# Edits to a 68-residue minibinder against a winged helix-turn-helix transcriptional regulator

## The starting design

The starting design is a helical minibinder of 68 residues. Its second and third helices, and the loop between them, lie against the target, a winged helix-turn-helix transcriptional regulator from Actinomycetes (the sequence may cover just one domain). All structures and binding effects described here are computed predictions, not measurements.

Target sequence: MICMTPPLDEAETARWAAWKRANDAVNAAVATAIADASGLSVADFSVLSRVVEHGGGRMAQQELGDMLGWQRARLSRHLGRMAERGLVDRDTDADRRRRVVVTEPGLRSLRAARPAHADAVRRALLAPTSSPGGDEFWATVVRLADRKDSRAGGAERGDGNRGP

Starting binder sequence: NKLSEFELKNFLKFLEDMLKEYPGGKLSPKDIEYLTKLAEDLKAAGFSDEDIAKFIRAAMKEIVAEQQ

A model of the two together, with the target as the first chain:
């Protein structure tokens, strides 16, 4: 029993902890930059960017949920809060499917957020990892992101920060 | 902000040229009205012409994909 799955050793634990702390720090820096520039949360930004940049300003709610990896109920509640703030509207297309439509205020908020988001990602993640050896680091990150058995068991990042 | 007649003519030519990338694809008058309004809204929000063109291309791709 004990021999089947040994616990992480001290070096392995330290690497895992460092990865989690680095991820948290980057996410916090990005969230702060977006909020300061636009008043948006990261979740707001994710909705607006998908709908505008991939959907032409409108998108079926189910398609948006699939792209974000959010469960239907979570997406519905979040869109409701965004609608109360005037960032999106919801309507029904010809097939009676629910659509998300970005409003003019939503477009302005997205426009304000996009440069801040890009700058934050560059400062917090891309610049610190651009030194010699950075290409190998990114090659490894890409391999991890593409492995089936390394997936976090779902596309919902905000629902279950699922510790391994 | 509405596009001037000159801007609209250039925009319509842009749509026509872009549509050539999708053999068999068509834009109805309602599709054109939608894309024009989208471009105007993006411009009013402060997006660059480069970003507007990119997002209009994405919107057209989705419209054409639904025809297939």
């Amino acid at each position: 029993m004990i021999c089947m799955t040994p616990p992480l050793d001290e070096a392995e634990t330290a690497r895992w902890a460092a990865w989690k702390r680095a991820n948290d720090a980057v996410n916090a820096a990005v969230a702060t930059a977006i909020a300061d520039a636009s008043g948006l949360s990261v979740a707001d930004f994710s909705v607006l960017s998908r709908v505008v940049e991939h959907g032409g300003g409108r998108m079926a709610q189910q398609e948006l949920g699939d792209m974000l990896g959010w469960q239907r109920a979570r997406l519905s509640r979040h869109l409701g809060r965004m609608a109360e703030r005037g960032l999106v509207d919801r309507d029904t297309d010809a097939d009676r499917r629910r659509r998300v439509v970005v409003t003019e205020p939503g477009l302005r908020s997205l426009r304000a957020a996009r440069p801040a988001h890009a700058d934050a990602v560059r400062r917090a993640l891309l610049a610190p990892t651009s030194s010699p050896g950075g290409d190998e680091f990114w090659a490894t990150v890409v391999r991890l992101a593409d492995r089936k058995d390394s997936r976090a068991g779902g596309a919902e990042r905000g629902d279950g920060n699922r510790g391994p | 902000n509405k596009l001037s007649e000159f801007e609209l003519k250039n925009f319509l030519k842009f749509l026509e040229d872009m549509l050539k990338e999708y053999p068999g694809g068509k834009l109805s008058p309602k599709d054109i009205e939608y894309l024009t309004k989208l471009a105007e809204d993006l411009k009013a929000a402060g997006f660059s012409d480069e970003d507007i063109a990119k997002f209009i291309r994405a919107a057209m791709k989705e419209i054409v994909a639904e025809q297939q």

On binder helix 2, Tyr34 hydrogen-bonds to the backbone of target Gly56 and rests against target Arg58, while Leu38 touches the same glycine. Binder Leu42 meets target Leu107, and binder Ala45 meets target Leu107 and Arg108. Target Glu104 forms a salt bridge with binder Lys37 and lies near the like-charged binder Asp41.

In the binder's loop, the Gly46 backbone hydrogen-bonds to target Arg111, and Phe47 sits against target Leu107, Leu110 and Arg111. On binder helix 3, Asp51 forms a salt bridge with target Arg114, Phe55 covers target Val52 and Glu53, and Glu62 lies close to target Glu63.

Each round applies edits chosen by a script to the best design so far, initially the starting design. Edits always refer to binder positions.

## Round 1: p.Phe55Trp

For p.Phe55Trp, the predicted direction of binding is sharply downward. Binder Phe55 lies against target Val52 and Glu53, whereas the tryptophan variant cannot be placed reliably on the target. The larger indole may not fit a space that accommodates a phenyl ring. The edit is dropped.

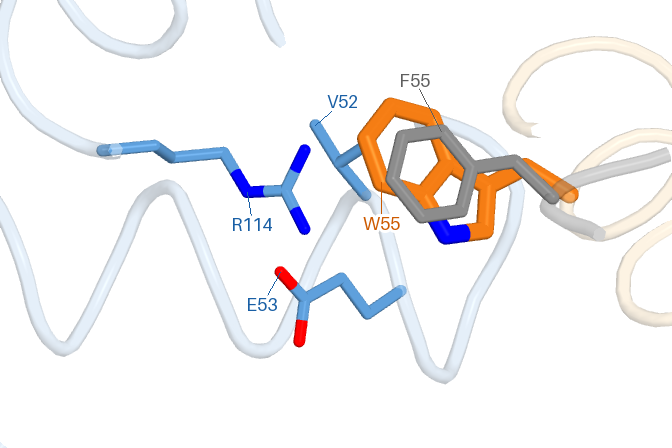
Close-up of p.Phe55Trp, with the old side chain in gray, the new one in orange, and target Val52, Glu53 and Arg114 in blue. Dashes in these pictures mark polar contacts in a single prediction; a bond that most other predictions lack is treated as absent in the text.

## Round 2: p.Leu42Tyr, p.Lys54Glu, p.Phe55Val and p.Glu62Asn

With p.Leu42Tyr, p.Lys54Glu, p.Phe55Val and p.Glu62Asn, the complex is predicted to be far weaker than with the best design so far. No dependable binding arrangement emerges. Valine may be too short to replace the ring on target Val52 and Glu53, and tyrosine may crowd target Leu107. Binder Lys54 has no stable contact to lose, and replacing binder Glu62 removes a like charge near target Glu63. The loss cannot be assigned to any one edit, and none is kept.

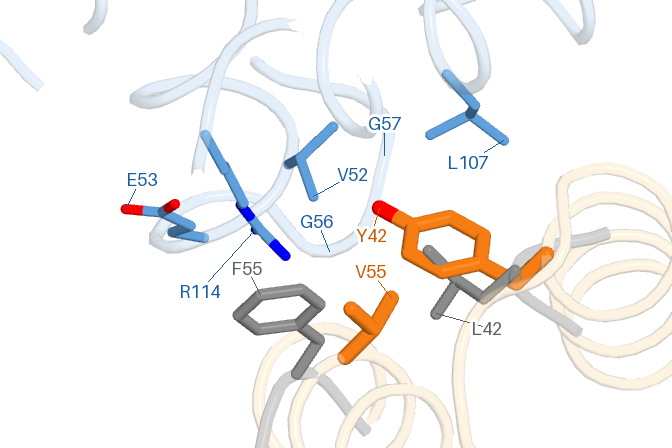
Close-up of p.Phe55Val and p.Leu42Tyr, with target residues including Val52, Glu53 and Leu107.

## Round 3: p.Phe55His

Under p.Phe55His, predicted affinity for the target goes down steeply. The variant's position is uncertain, so its contacts cannot be described. Histidine is aromatic but smaller and more polar than phenylalanine, which probably makes it a poorer partner for target Val52. Binder Phe55 stays.

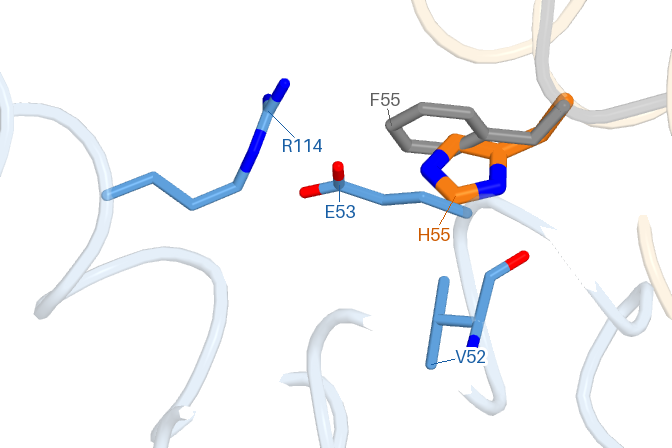
The p.Phe55His variant laid onto the earlier design's pose, with target Val52, Glu53 and Arg114.

## Round 4: p.Ala59Lys

For p.Ala59Lys, the predicted outcome is a large loss of affinity. Binder Ala59 only grazes target Gly56, and the lysine variant has no well-defined placement. A long, charged side chain may find no room against this target loop, suggesting that a light contact need not mean spare space. The alanine is retained.

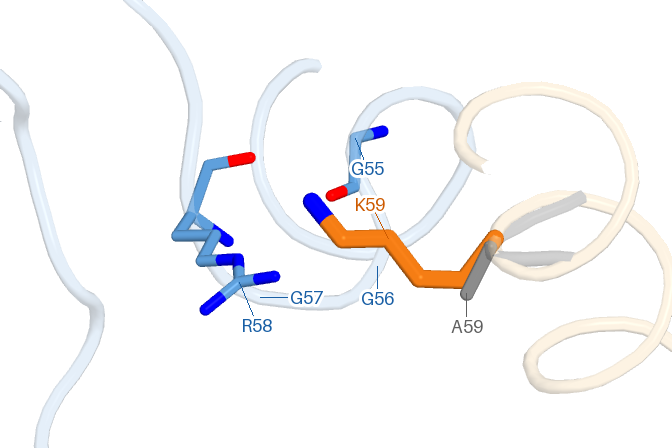
The p.Ala59Lys variant laid onto the earlier design's pose, with target Gly55, Gly56, Gly57 and Arg58.

## Round 5: p.Phe47Leu, p.Asp51Thr, p.Lys54Asn and p.Glu62Lys

The variant carrying p.Phe47Leu, p.Asp51Thr, p.Lys54Asn and p.Glu62Lys is expected to bind far less strongly than the best design so far. It gives up the ring against target Leu107, Leu110 and Arg111 and the charge paired with target Arg114. It also reverses the binder's charge near target Glu63, while binder Lys54 has no lasting contact to forfeit. Reduced hydrophobic packing is a plausible cause, but the modelled complex is unreliable and the effects cannot be separated. The set is discarded.

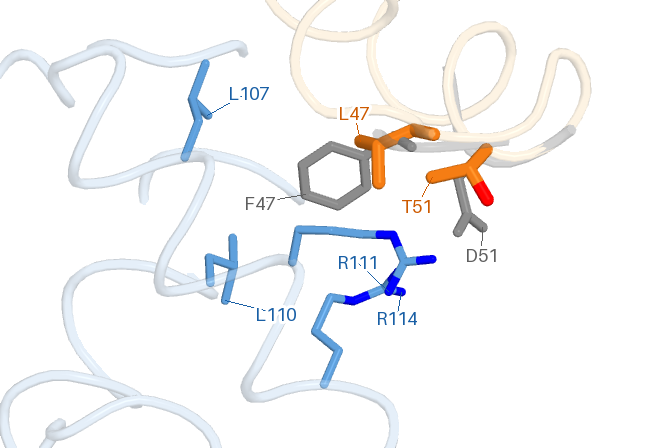
The p.Phe47Leu and p.Asp51Thr edits laid onto the earlier design's pose, with target Leu107, Leu110, Arg111 and Arg114.

## Round 6: p.Phe55Tyr

For p.Phe55Tyr, the computed direction of binding is downward, though less steeply than with tryptophan or histidine. Tyrosine adds a hydroxyl to the ring that meets target Val52 and Glu53, and the variant again lacks a trustworthy placement. The hydroxyl may be crowded, or buried without a partner. The starting design remains the best design so far.

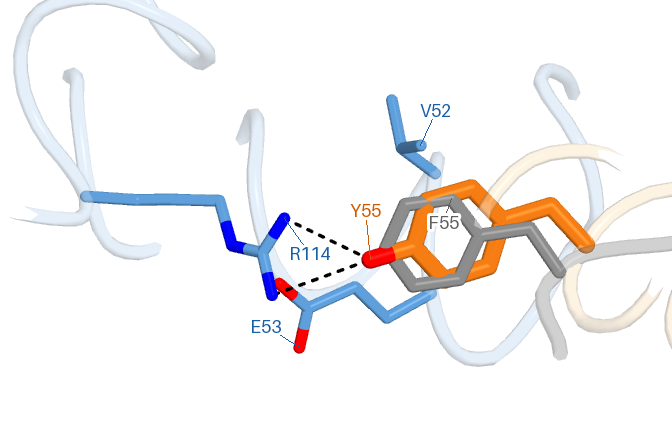
Close-up of p.Phe55Tyr with target Val52, Glu53 and Arg114.

## Round 7: p.Leu38Phe

The p.Leu38Phe variant is predicted to form a far tighter complex than the best design so far. Where binder Leu38 reaches only target Gly56, phenylalanine spreads across target Val52, Gly56 and Gly57. Glycines leave their backbone exposed, and a flat ring probably covers that surface better than a branched side chain.

Elsewhere, binder Tyr34 gains a hydrogen bond to the backbone of target Gly55, and binder Phe55 comes against target Arg114. The salt bridge between binder Lys37 and target Glu104 is lost, a cost that the added contacts apparently outweigh. The edit is carried forward.

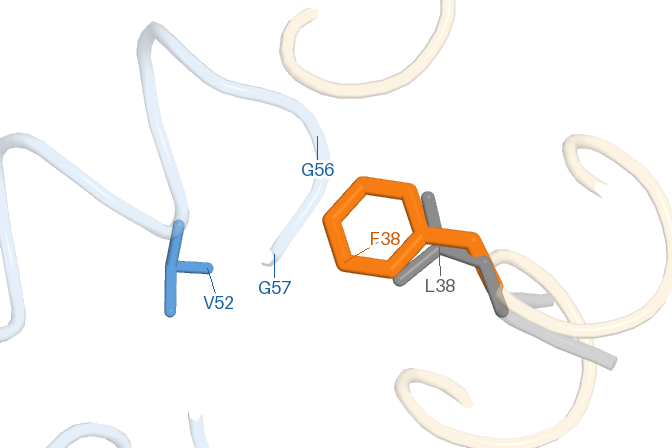
Close-up of p.Leu38Phe with target Val52, Gly56 and Gly57.

## Round 8: p.Asn1Ser

Under p.Asn1Ser, predicted affinity holds about steady. Neither residue at the binder's N terminus makes a persistent contact with the target, which fits the lack of effect. The edit is not adopted.

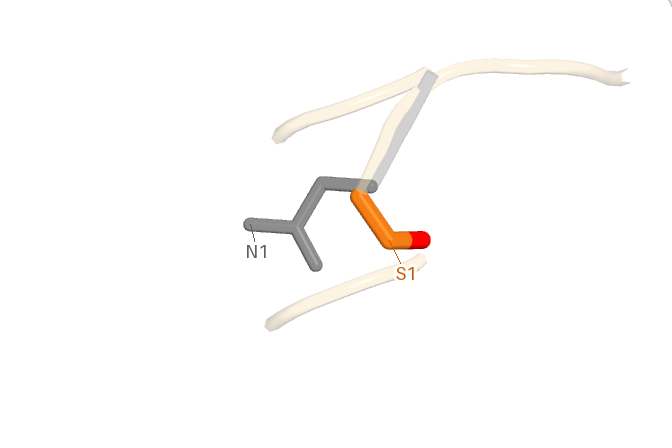
Close-up of p.Asn1Ser, with no target residue near enough to be drawn.

## Round 9: p.Phe6Glu, p.Met18Leu, p.Asp41Ala and p.Glu62Lys

For p.Phe6Glu, p.Met18Leu, p.Asp41Ala and p.Glu62Lys together, the predicted outcome is a gain of affinity. Binder Lys62 replaces a like-charge pairing with a salt bridge to target Glu63, and it also lies along target His54 and Gly55. Binder Ala41 removes the negative charge near target Glu104 and just brushes target Leu107. Positions 6 and 18, on binder helix 1, have no stable target contact before or after. Binder Tyr34 loses its hydrogen bond to target Gly55.

Relief of charge repulsion and the new salt bridge are likely explanations, although no edit is tested alone. The presence of p.Glu62Lys in round 5 as well shows how little a combined result says about each member. All four edits are carried forward.

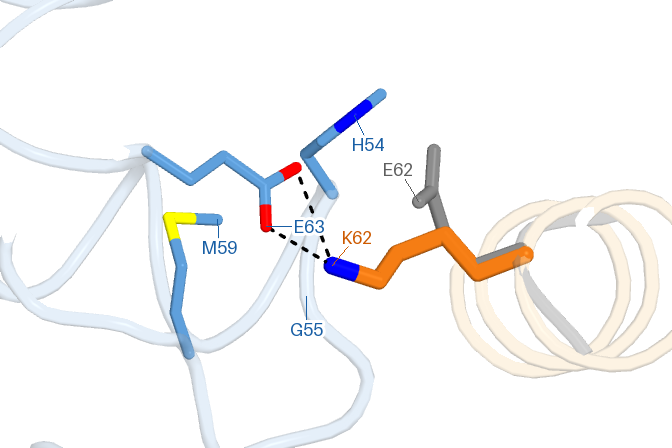
Close-up of p.Glu62Lys with target His54, Gly55, Met59 and Glu63.

## Round 10: p.Tyr34Ala, p.Ala41Thr, p.Phe47Arg and p.Phe55Val

The variant with p.Tyr34Ala, p.Ala41Thr, p.Phe47Arg and p.Phe55Val is expected to bind far less strongly than the best design so far. The edits remove the binder's aromatic side chains at position 34 (against target Gly56 and Arg58), position 47 (against target Leu107, Leu110, Arg111 and Arg114) and position 55 (against target Val52, Glu53 and Arg114). They also introduce a positive charge where the binder faces target arginines, and a branched threonine beside target Leu107. No convincing complex results, probably through lost packing, but each edit's share is unknown. None is kept.

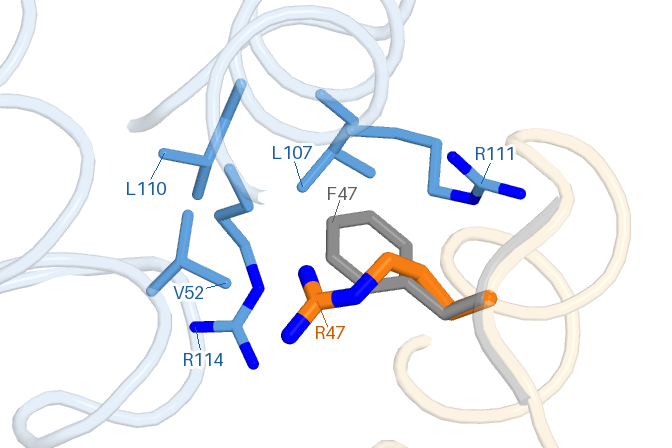
The p.Phe47Arg edit laid onto the earlier design's pose, with target Val52, Leu107, Leu110, Arg111 and Arg114.

## Round 11: p.Phe38Tyr

For p.Phe38Tyr, predicted binding shows no clear shift in either direction. The ring stays on target Gly56 and Gly57, while packing against target Val52 gives way to hydrogen bonds with the backbone of target Val52 and Gly57. These bonds may only repay the cost of taking the hydroxyl out of water. Binder Phe38 is retained.

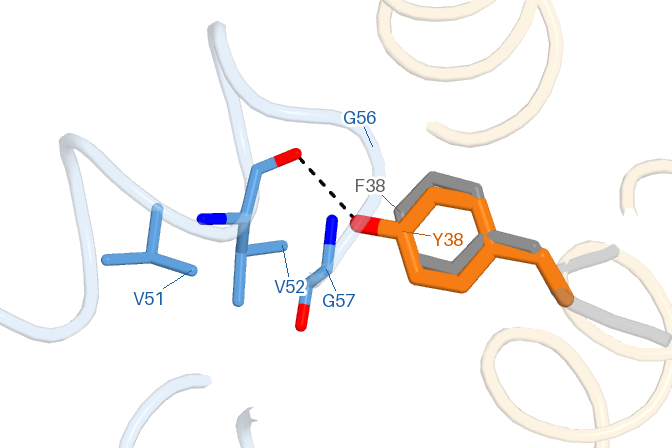
Close-up of p.Phe38Tyr with target Val51, Val52, Gly56 and Gly57.

## Round 12: p.Asp51His

The p.Asp51His variant is modelled as forming about as tight a complex as the best design so far. The salt bridge to target Arg114 becomes a hydrogen bond, which suggests that a negative charge is not required here. The edit is not carried forward.

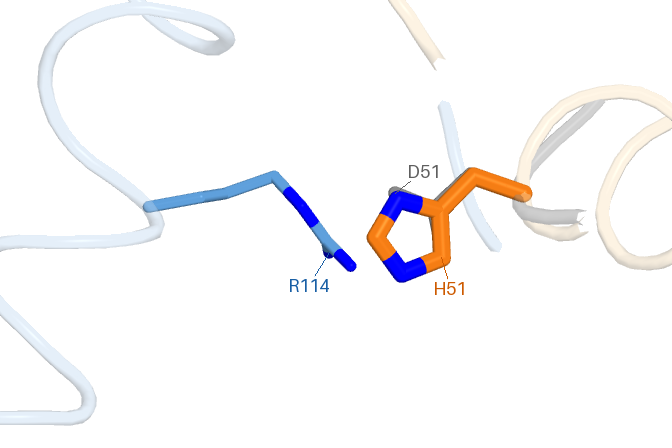
Close-up of p.Asp51His with target Arg114.

## Round 13: p.Lys2Pro, p.Ser4Thr, p.Glu7Gln and p.Leu18Met

Under p.Lys2Pro, p.Ser4Thr, p.Glu7Gln and p.Leu18Met, computed affinity stays roughly level. These positions, in the binder's opening loop and helix 1, make no lasting target contact in either form. Restoring binder Met18 without evident cost hints that p.Met18Leu contributes little in round 9. The set is not adopted.

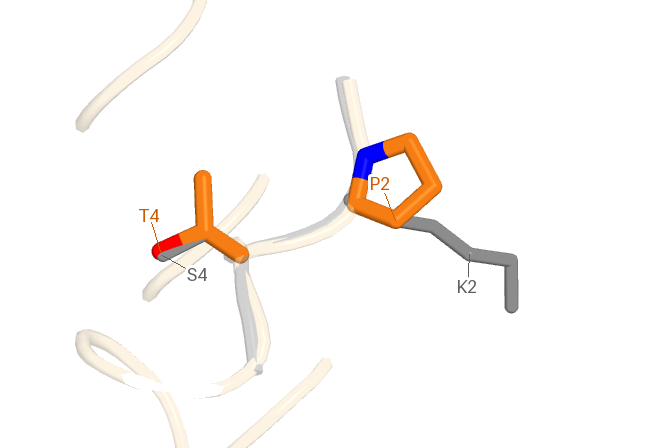
Close-up of p.Lys2Pro and p.Ser4Thr, with no target residue near enough to be drawn.

## Round 14: p.Gly46Trp

For p.Gly46Trp, the predicted outcome is essentially no change in affinity. The hydrogen bond to target Arg111 uses the binder's backbone and survives the substitution. The indole adds no contact, and binder Phe47 loses touch with target Arg114 at little apparent cost. The glycine stays.

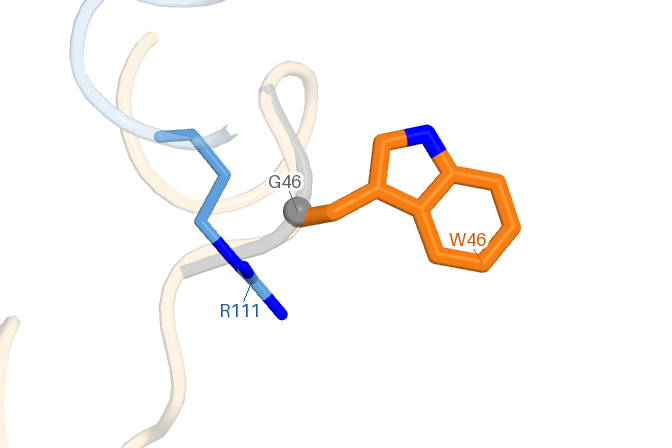
Close-up of p.Gly46Trp with target Arg111.

## Round 15: p.Gly46Gln

The p.Gly46Gln variant is expected to bind about as strongly as the best design so far. The backbone hydrogen bond to target Arg111 again persists. Since glycine, tryptophan and glutamine fare alike, this loop position seems to act through its main chain. The edit is not kept.

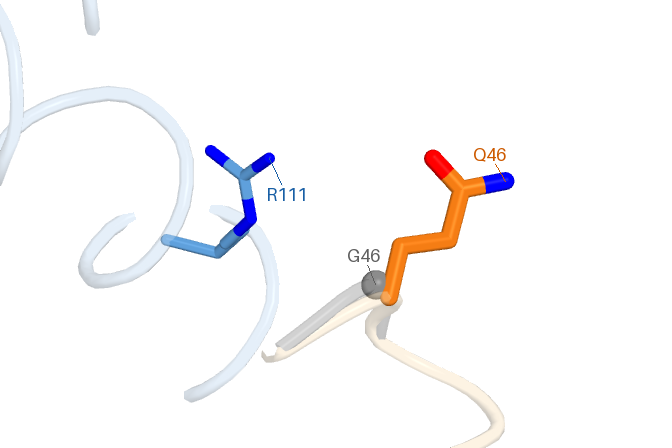
Close-up of p.Gly46Gln with target Arg111.

## Round 16: p.Asp51Ile

For p.Asp51Ile, computed binding moves neither clearly up nor clearly down. Isoleucine gives up the salt bridge and only skims target Arg114, while binder Tyr34 regains its hydrogen bond to the backbone of target Gly55. These changes may offset each other, or, as the histidine variant also suggests, the salt bridge may add little. Binder Asp51 is retained.

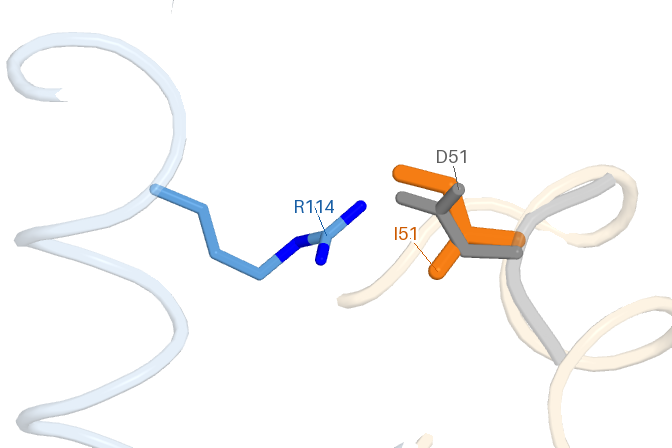
Close-up of p.Asp51Ile with target Arg114.

## The final design

The overall best design is the round 9 variant, which differs from the start by p.Phe6Glu, p.Met18Leu, p.Leu38Phe, p.Asp41Ala and p.Glu62Lys. It is predicted to bind far more strongly than the starting design, and its interface is modelled with confidence.

Final binder sequence: NKLSEEELKNFLKFLEDLLKEYPGGKLSPKDIEYLTKFAEALKAAGFSDEDIAKFIRAAMKKIVAEQQ

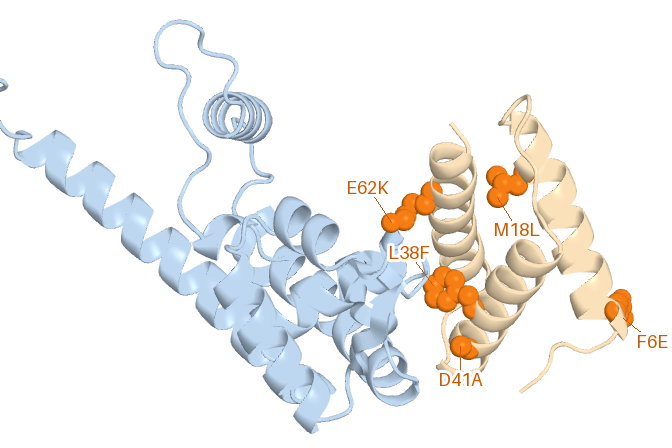
The whole final complex, with the target in pale blue, the binder in pale orange, and the side chains that differ from the start as orange spheres.

## What this target wants from a binder

The predictions favor an interface built on aromatic rings. Binder position 38 does best with phenylalanine or tyrosine over target Gly56 and Gly57. Binder position 55 favors phenylalanine against target Val52, Glu53 and Arg114. Binder Tyr34 on the target's glycine loop and binder Phe47 on the target helix bearing Leu107 and Leu110 also appear worth keeping, although they are replaced only alongside other edits.

Near target Glu104 and Glu63, the favored combination is a small, neutral residue at binder position 41 and lysine at position 62, with their separate contributions unresolved. Binder positions 46 and 51 tolerate varied side chains, as do the tested positions near the N terminus.

The predictions argue against tryptophan, histidine or tyrosine at binder position 55, against lysine in place of the small binder Ala59, and, more tentatively, against acidic side chains facing target Glu63 and Glu104.